Scientist: The target is a DUF1488 family protein from Paraburkholderia: MATAKVSRYVVVTQERCDKDYWRSEFFVGVDDPDPATAIFRESNCSPRFGTPEAAAGAALQRGVEFASTLRDPGVIGLLTLHD

The starting minibinder is: MSEAELEDLEMYLDVRSQVRGNSRAAKKLLKMAKSKGGSKKDLKEAALEYMEIQRYIQRAAKKLSPKHRNLLKESLEEIERIFKEVLNH

Backbone model:
């Protein structure tokens, strides 16, 4: 698992072993690293990796790139917190 | 099922989940706009934020097989209409 911040966005990764390779997913939340409160998730983070650390690094880079394209959060964080 | 077909199915399920999440957000924003929930400025800003996420989802959907892409087409168009309605409200 890796984490990073982009403004108020929090990117969190989760890794799993699938047969003989590693893959990771990323979650994007607002001020909250808990995946249950995330406003966005992406699970199909290709390519396949030989280690969990490599999978986490790639997913973190993708999540940070995604979050960097977003405007600063406003009401979007309040909507996810009150579901 | 081939490995390529399995990967396409997994991508489809992931994108479908993202579409469903954005649909819920769009419907909530529209309900709030019609019921005076929150300020109009805040609701329009949230709609713009979700539309940026919508653009990412649309790009991800283009990577799917034609079959799976077609299954999401109407939902993506509906979400777009709802966000635009919020922006014009």
């Amino acid at each position: 698992m890796a984490t990073a911040k982009v403004s108020r966005y929090v990117v969190v990764t989760q890794e799993r072993c699938d047969k003989d390779y590693w893959r990771s997913e990323f979650f994007v939340g607002v001020d909250d690293p808990d995946p249950a409160t995330a406003i966005f998730r992406e699970s199909n983070c290709s390519p396949r990796f030989g280690t969990p650390e490599a999978a986490a690094g790639a997913a973190l880079q993708r999540g940070v790139e995604f979050a960097s394209t977003l405007r600063d959060p406003g009401v979007i964080g309040l909507l996810t917190l009150h579901d | 099922m081939s490995e390529a077909e399995l990967e396409d199915l997994e991508m489809y399920l992931d994108v479908r989940s993202q579409v469903r999440g954005n649909s819920r957000a769009a419907k909530k924003l529209l309900k709030m706009a019609k019921s005076k929930g929150g300020s109009k400025k805040d609701l329009k800003e949230a709609a713009l934020e979700y539309m940026e996420i919508q653009r990412y989802i649309q790009r991800a959907a283009k990577k799917l097989s034609p079959k799976h892409r077609n299954l999401l087409k109407e939902s993506l168009e509906e979400i777009e209409r709802i966000f635009k309605e919020v922006l014009n409200h």

Colleague: All structures and binding outcomes here are computed predictions, not measurements.

Scientist: Take M11L with D14S. Binder Met11 grazes target Asn44, while Asp14 lies against target Glu42 and Ser43 and hydrogen-bonds to the Ser43 and Asn44 backbone. Is this variant tighter or looser?

Colleague: Neither; predicted affinity is about that of the parent, meaning the best design so far, which stays. Leu11 has no steady contact, but Ser14 keeps the bond to target Ser43, so a small polar side chain may suffice.

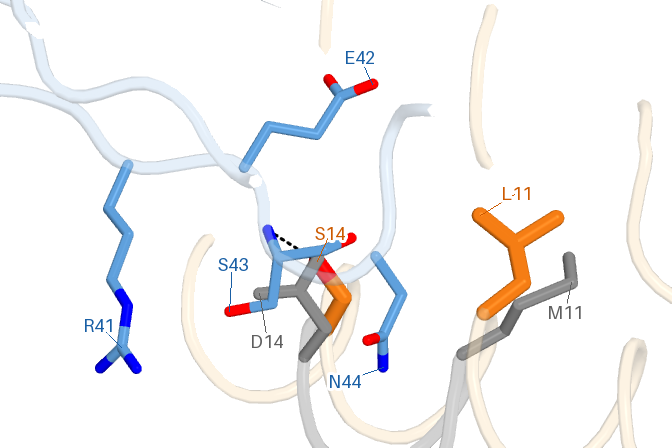
D14S and M11L near target Arg41, Glu42, Ser43 and Asn44, with old side chains gray, new ones orange and target residues blue. Only one of the repeated predictions is pictured each time, with dashes for its possible hydrogen bonds; the text counts only contacts that most of the models share.

Scientist: S17A and K28E change residues that brush target Arg41 and Leu79, respectively. I need something at least as good as the parent. Does this qualify?

Colleague: No, it is predicted to fall short. Ala17 loses contact and Glu28 still brushes Leu79. Binder Gln18 loses its bond to the target's Arg41 backbone, and binder Leu48 and Glu49 leave target Arg71. Glu28 might repel nearby target Asp83, but the two mutations' effects can't be separated.

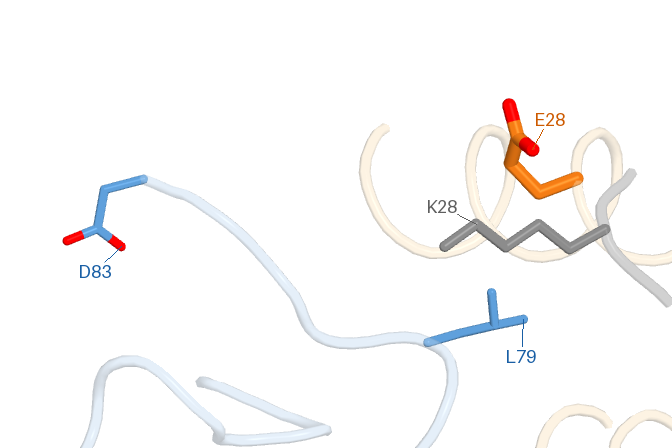
K28E beside target Leu79 and Asp83.

Scientist: Binder Glu45 has no steady target contact. How would you summarise E45L?

Colleague: Greatly reduced binding is predicted, with no reliable placement of the binder. The contacts don't explain why.

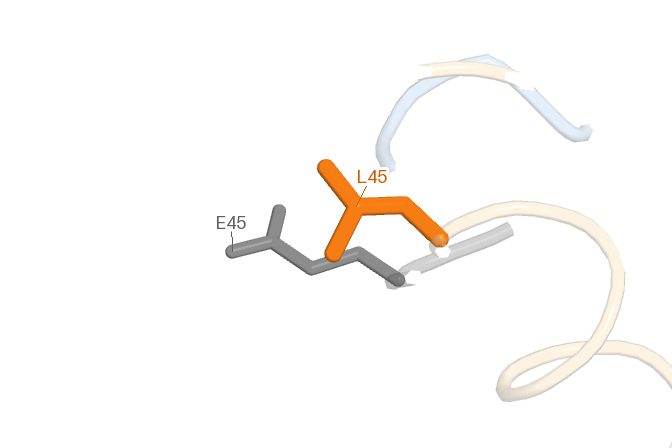
E45L, with no target residue close enough to draw.

Scientist: In E7K with I57L, Glu7 has no lasting contact and Ile57 rests on target Phe40. Is binding increased, decreased or unchanged?

Colleague: Sharply decreased in the prediction, and no convincing complex forms. Leucine's different branching may fit Phe40 poorly, though the charge reversal could also be responsible.

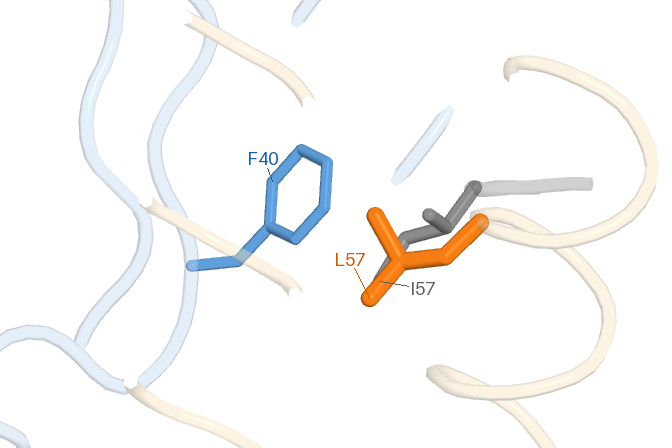
I57L beside target Phe40.

Scientist: Ala60, on the binder's second helix, makes no steady contact. Does A60R compromise binding?

Colleague: No, it's a large predicted improvement and becomes the parent. Arg60 lies against target Glu42 and forms a salt bridge with it, which probably outweighs having the target's positive Arg62 nearby. Binder Asp14 stops packing against Glu42, and binder Glu49 gains a bond to the target's Ile76 backbone.

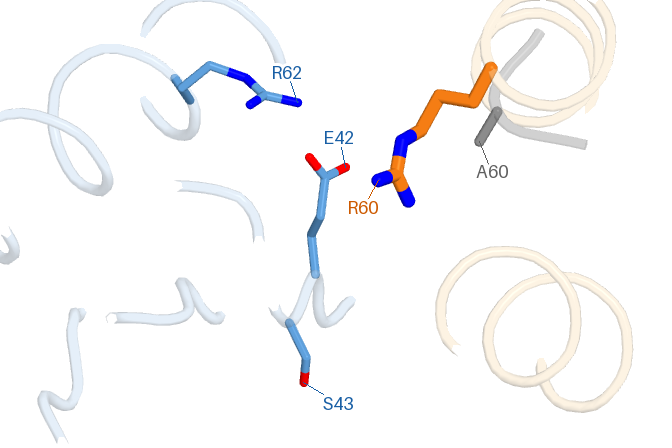
A60R with target Glu42, Ser43 and Arg62.

Scientist: Binder Asp14 now sits near the like-charged target Glu42, touching Ser43 and bonding to its backbone. Is D14L tighter or looser?

Colleague: Much looser, as modelled, with no dependable binding position. Leucine's side chain cannot hydrogen-bond, which likely costs more than removing the charge repulsion gains.

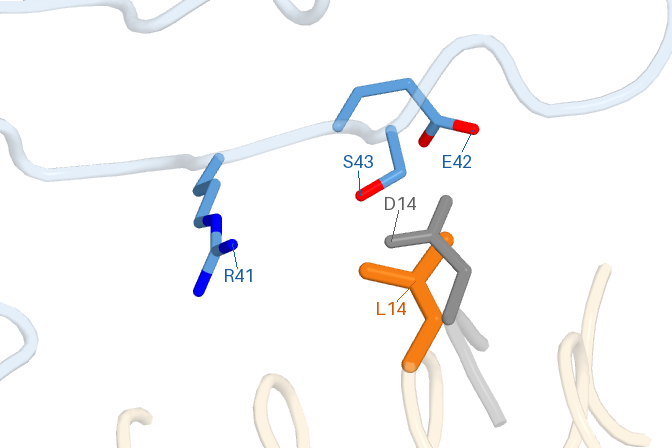
D14L with target Arg41, Glu42 and Ser43.

Scientist: Consider E10Q with Q18L. Glu10 forms a salt bridge with target Arg23; Gln18 touches target Phe40 and bonds to Glu42 and the Arg41 backbone. Does this variant at least match the parent?

Colleague: No, it is predicted to fall far short. The binder shifts, Gln10 only grazes target Pro47, and Leu18 keeps just Phe40. Binder Asp14 also loses target Ser43. New contacts elsewhere apparently can't replace these polar links, though either mutation could be to blame.

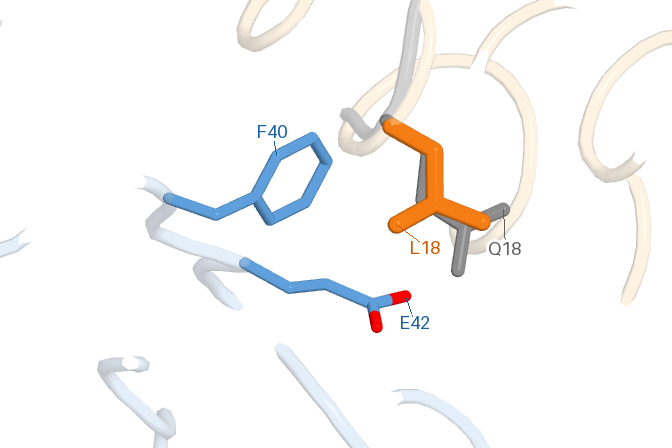
Q18L near target Phe40 and Glu42, with the old binder overlaid on the new pose.

Scientist: D14H with Y50G changes the partner of target Ser43 and a tyrosine that contacts target Ile76 and Leu79, bonding to the latter's backbone. What is the consequence?

Colleague: Greatly reduced predicted binding. His14 still bonds to Ser43, but Gly50 merely skims target Leu78, the binder moves, and its Leu29 leaves target Leu79. Losing the ring from that hydrophobic patch is a plausible cause, although histidine may contribute.

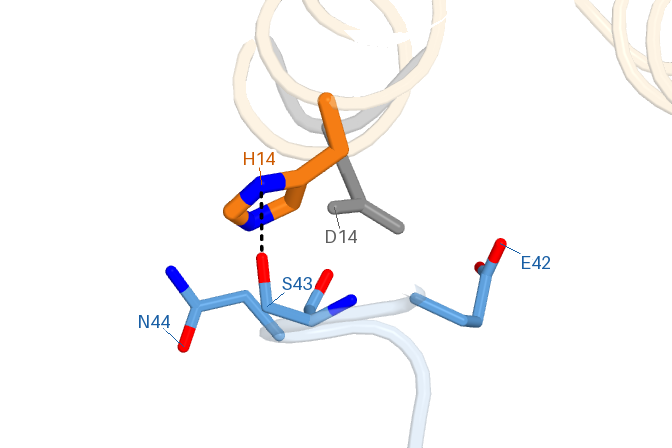
D14H with target Glu42, Ser43 and Asn44.

Scientist: Binder Tyr56 sits against target Phe40, Glu42 and Phe66, hydrogen-bonding to Glu42. How would you classify Y56R?

Colleague: Predicted binding is essentially unchanged, so Tyr56 stays. Arg56 touches both rings and forms a salt bridge with Glu42, near the target's like-charged Arg62. Both side chains seem to offer a nonpolar surface with a polar tip.

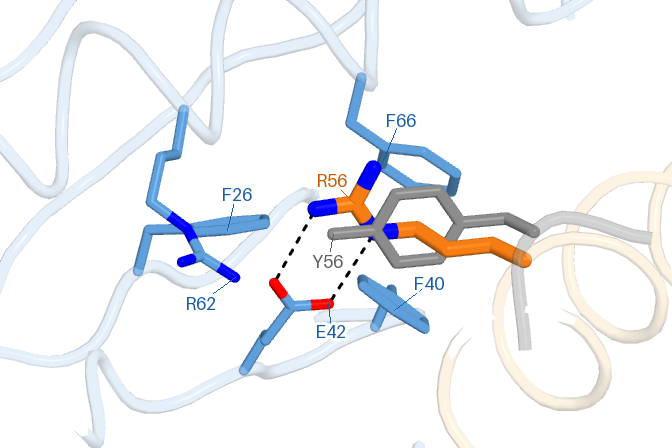
Y56R among target Phe26, Phe40, Glu42, Arg62 and Phe66.

Scientist: Binder Asp42 rests on target Val75. Does D42L compromise binding?

Colleague: No, it roughly matches the parent in the prediction and isn't kept. Leu42 also rests on Val75, so a more hydrophobic contact here appears to add little.

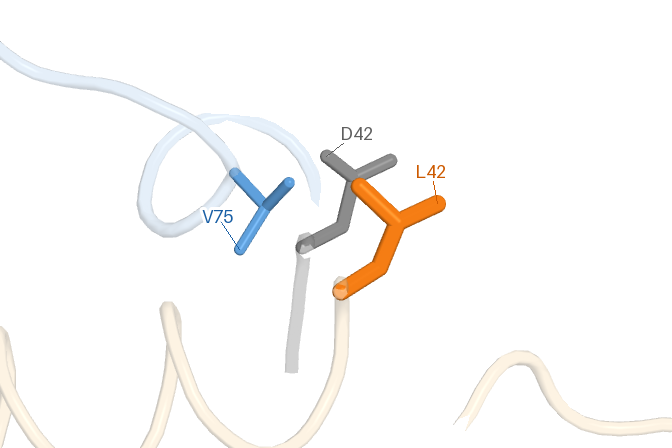
D42L beside target Val75.

Scientist: And D42S, at that same contact with target Val75: tighter or looser?

Colleague: Neither; computed affinity is similar, and the parent stays. Ser42 hardly reaches Val75, suggesting this contact is dispensable.

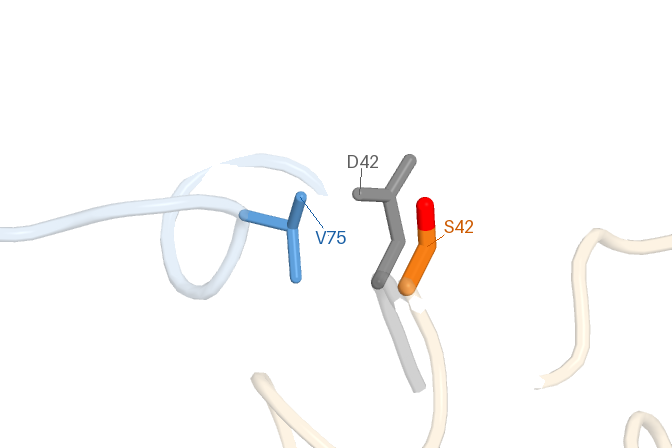
D42S beside target Val75.

Scientist: In I53R with R60K, Ile53 contacts target Phe40 and Arg60 pairs with target Glu42. Is the variant at least as good as the parent?

Colleague: No, it is predicted to be far weaker, with no trustworthy pose. Burying a charge against Phe40 is probably costly, and the shorter lysine may reach Glu42 less well, but neither effect is isolated.

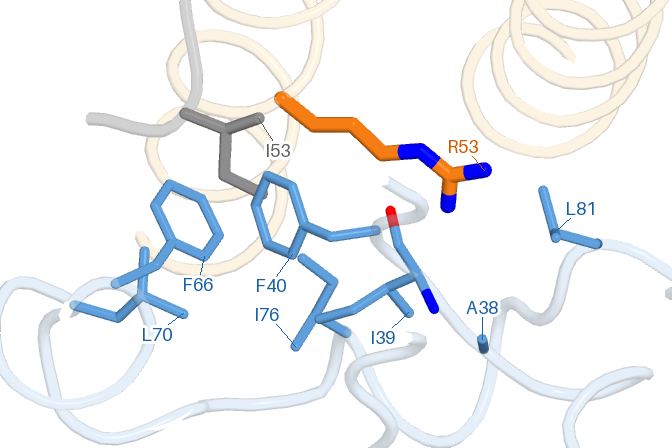
I53R among target Ala38, Ile39, Phe40, Phe66, Leu70, Ile76 and Leu81.

Scientist: D14T with Y50N alters the contacts with target Ser43 and with Ile76 and Leu79, respectively. What happens to binding?

Colleague: It is predicted to drop steeply, and the binder repositions. Thr14 touches Ser43 without the backbone bond, while Asn50 only grazes target Leu78. Binder Leu29 again leaves Leu79. Both the missing bond and the missing ring could matter.

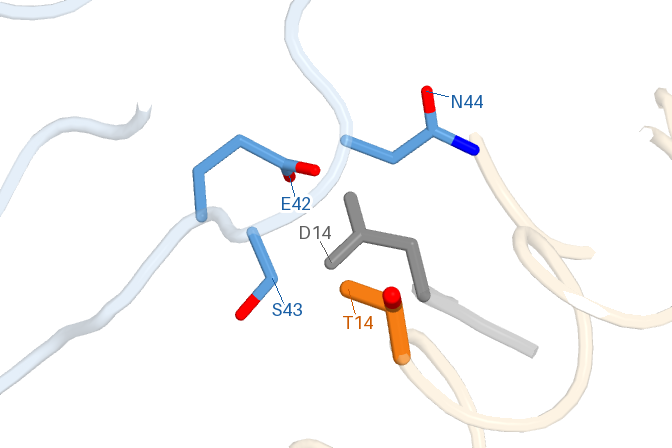
D14T with target Glu42, Ser43 and Asn44.

Scientist: D14G removes the side chain that bonds to target Ser43. Increased, decreased or unchanged?

Colleague: Predicted binding is decreased. Gly14 has no steady contact, which supports a role for that bond, though glycine may also destabilise the helix.

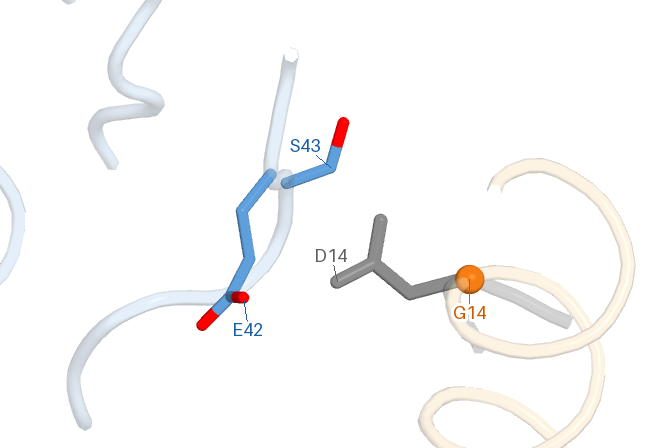
D14G with target Glu42 and Ser43.

Scientist: Take L43V with E49I. Leu43 has no steady contact; Glu49 lies against target Arg71, Pro73 and Ile76 and bonds to the Gly74 and Ile76 backbone. Does the pair compromise binding?

Colleague: No, it's a predicted improvement, and both mutations join A60R in the parent. Val43 makes no steady contact. Ile49 keeps Arg71 and Pro73 without the hydrogen bonds, and both it and binder Tyr50 lose target Ile76. Nonpolar packing may suit this target loop, but Val43 could help indirectly.

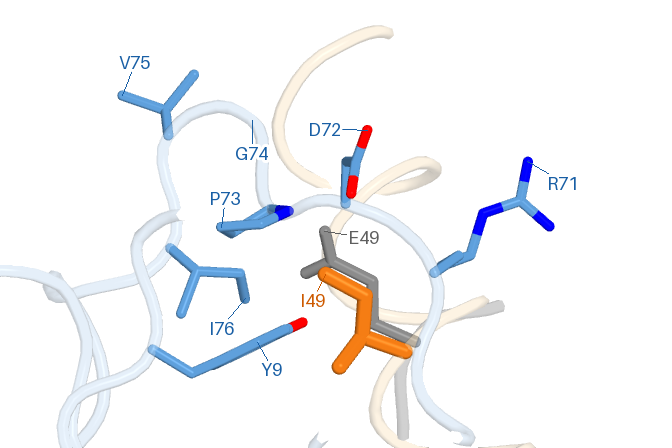
E49I with target Tyr9 and the loop from Arg71 to Ile76.

Scientist: In E10G with L48F, Glu10 now only brushes target Arg23 and Cys45, and Leu48 leans on target Arg71. Tighter or looser?

Colleague: Neither; expected affinity is about the same, so the parent stays. Gly10 loses contact, Phe48 keeps Arg71, and binder Asp14 regains packing against target Glu42. Glu10 seems dispensable in this parent, and the larger ring brings no evident gain.

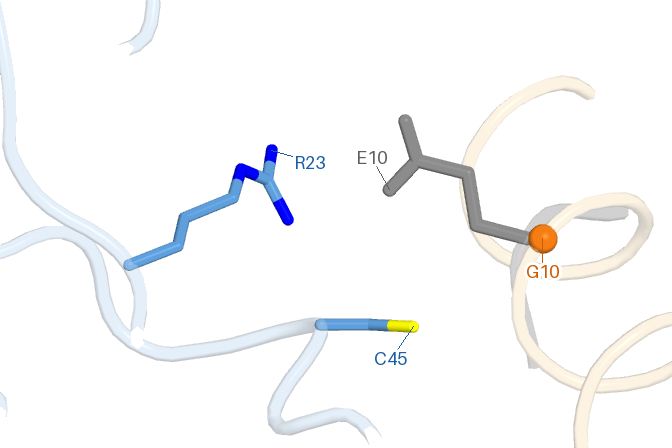
E10G near target Arg23 and Cys45.

Scientist: Which design is best overall?

Colleague: The one carrying L43V, E49I and A60R, predicted to bind far better than the start, with a confidently modelled interface: MSEAELEDLEMYLDVRSQVRGNSRAAKKLLKMAKSKGGSKKDVKEAALIYMEIQRYIQRRAKKLSPKHRNLLKESLEEIERIFKEVLNH

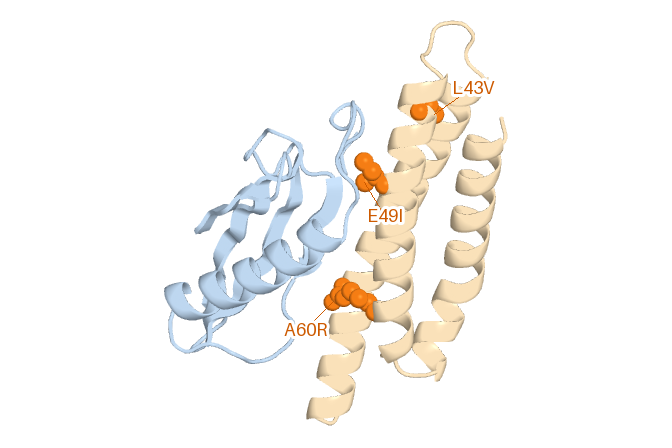
The whole final complex, with the target pale blue, the binder pale orange and side chains that differ from the start as orange spheres.

Scientist: What does this target want from a binder?

Colleague: The predictions favor hydrophobic cover for target Phe40, from binder Ile53, Tyr56 and Ile57, bordered by polar contacts along the same target strand. Binder Arg60, paired with target Glu42, gives the clearest gain, and position 56 accepts tyrosine or arginine. Binder Gln18 and a small hydrogen-bonding residue at 14, aspartate or possibly serine, hold the strand's backbone.

Along the target's loops, they favor binder Tyr50 and Leu29 at target Leu79, and binder Lys28 near target Asp83. Target Arg71 takes binder Glu52, leucine or phenylalanine at 48, and Ile49, whose gain is seen only together with Val43. Binder position 42 is tolerant.

They disfavor leucine or glycine at binder position 14, and leucine at 45, even though Glu45 makes no steady contact. Paired mutations also caution, less certainly, against a charge at 53, leucine at 18 or 57, glutamate at 28, and a small residue at 50.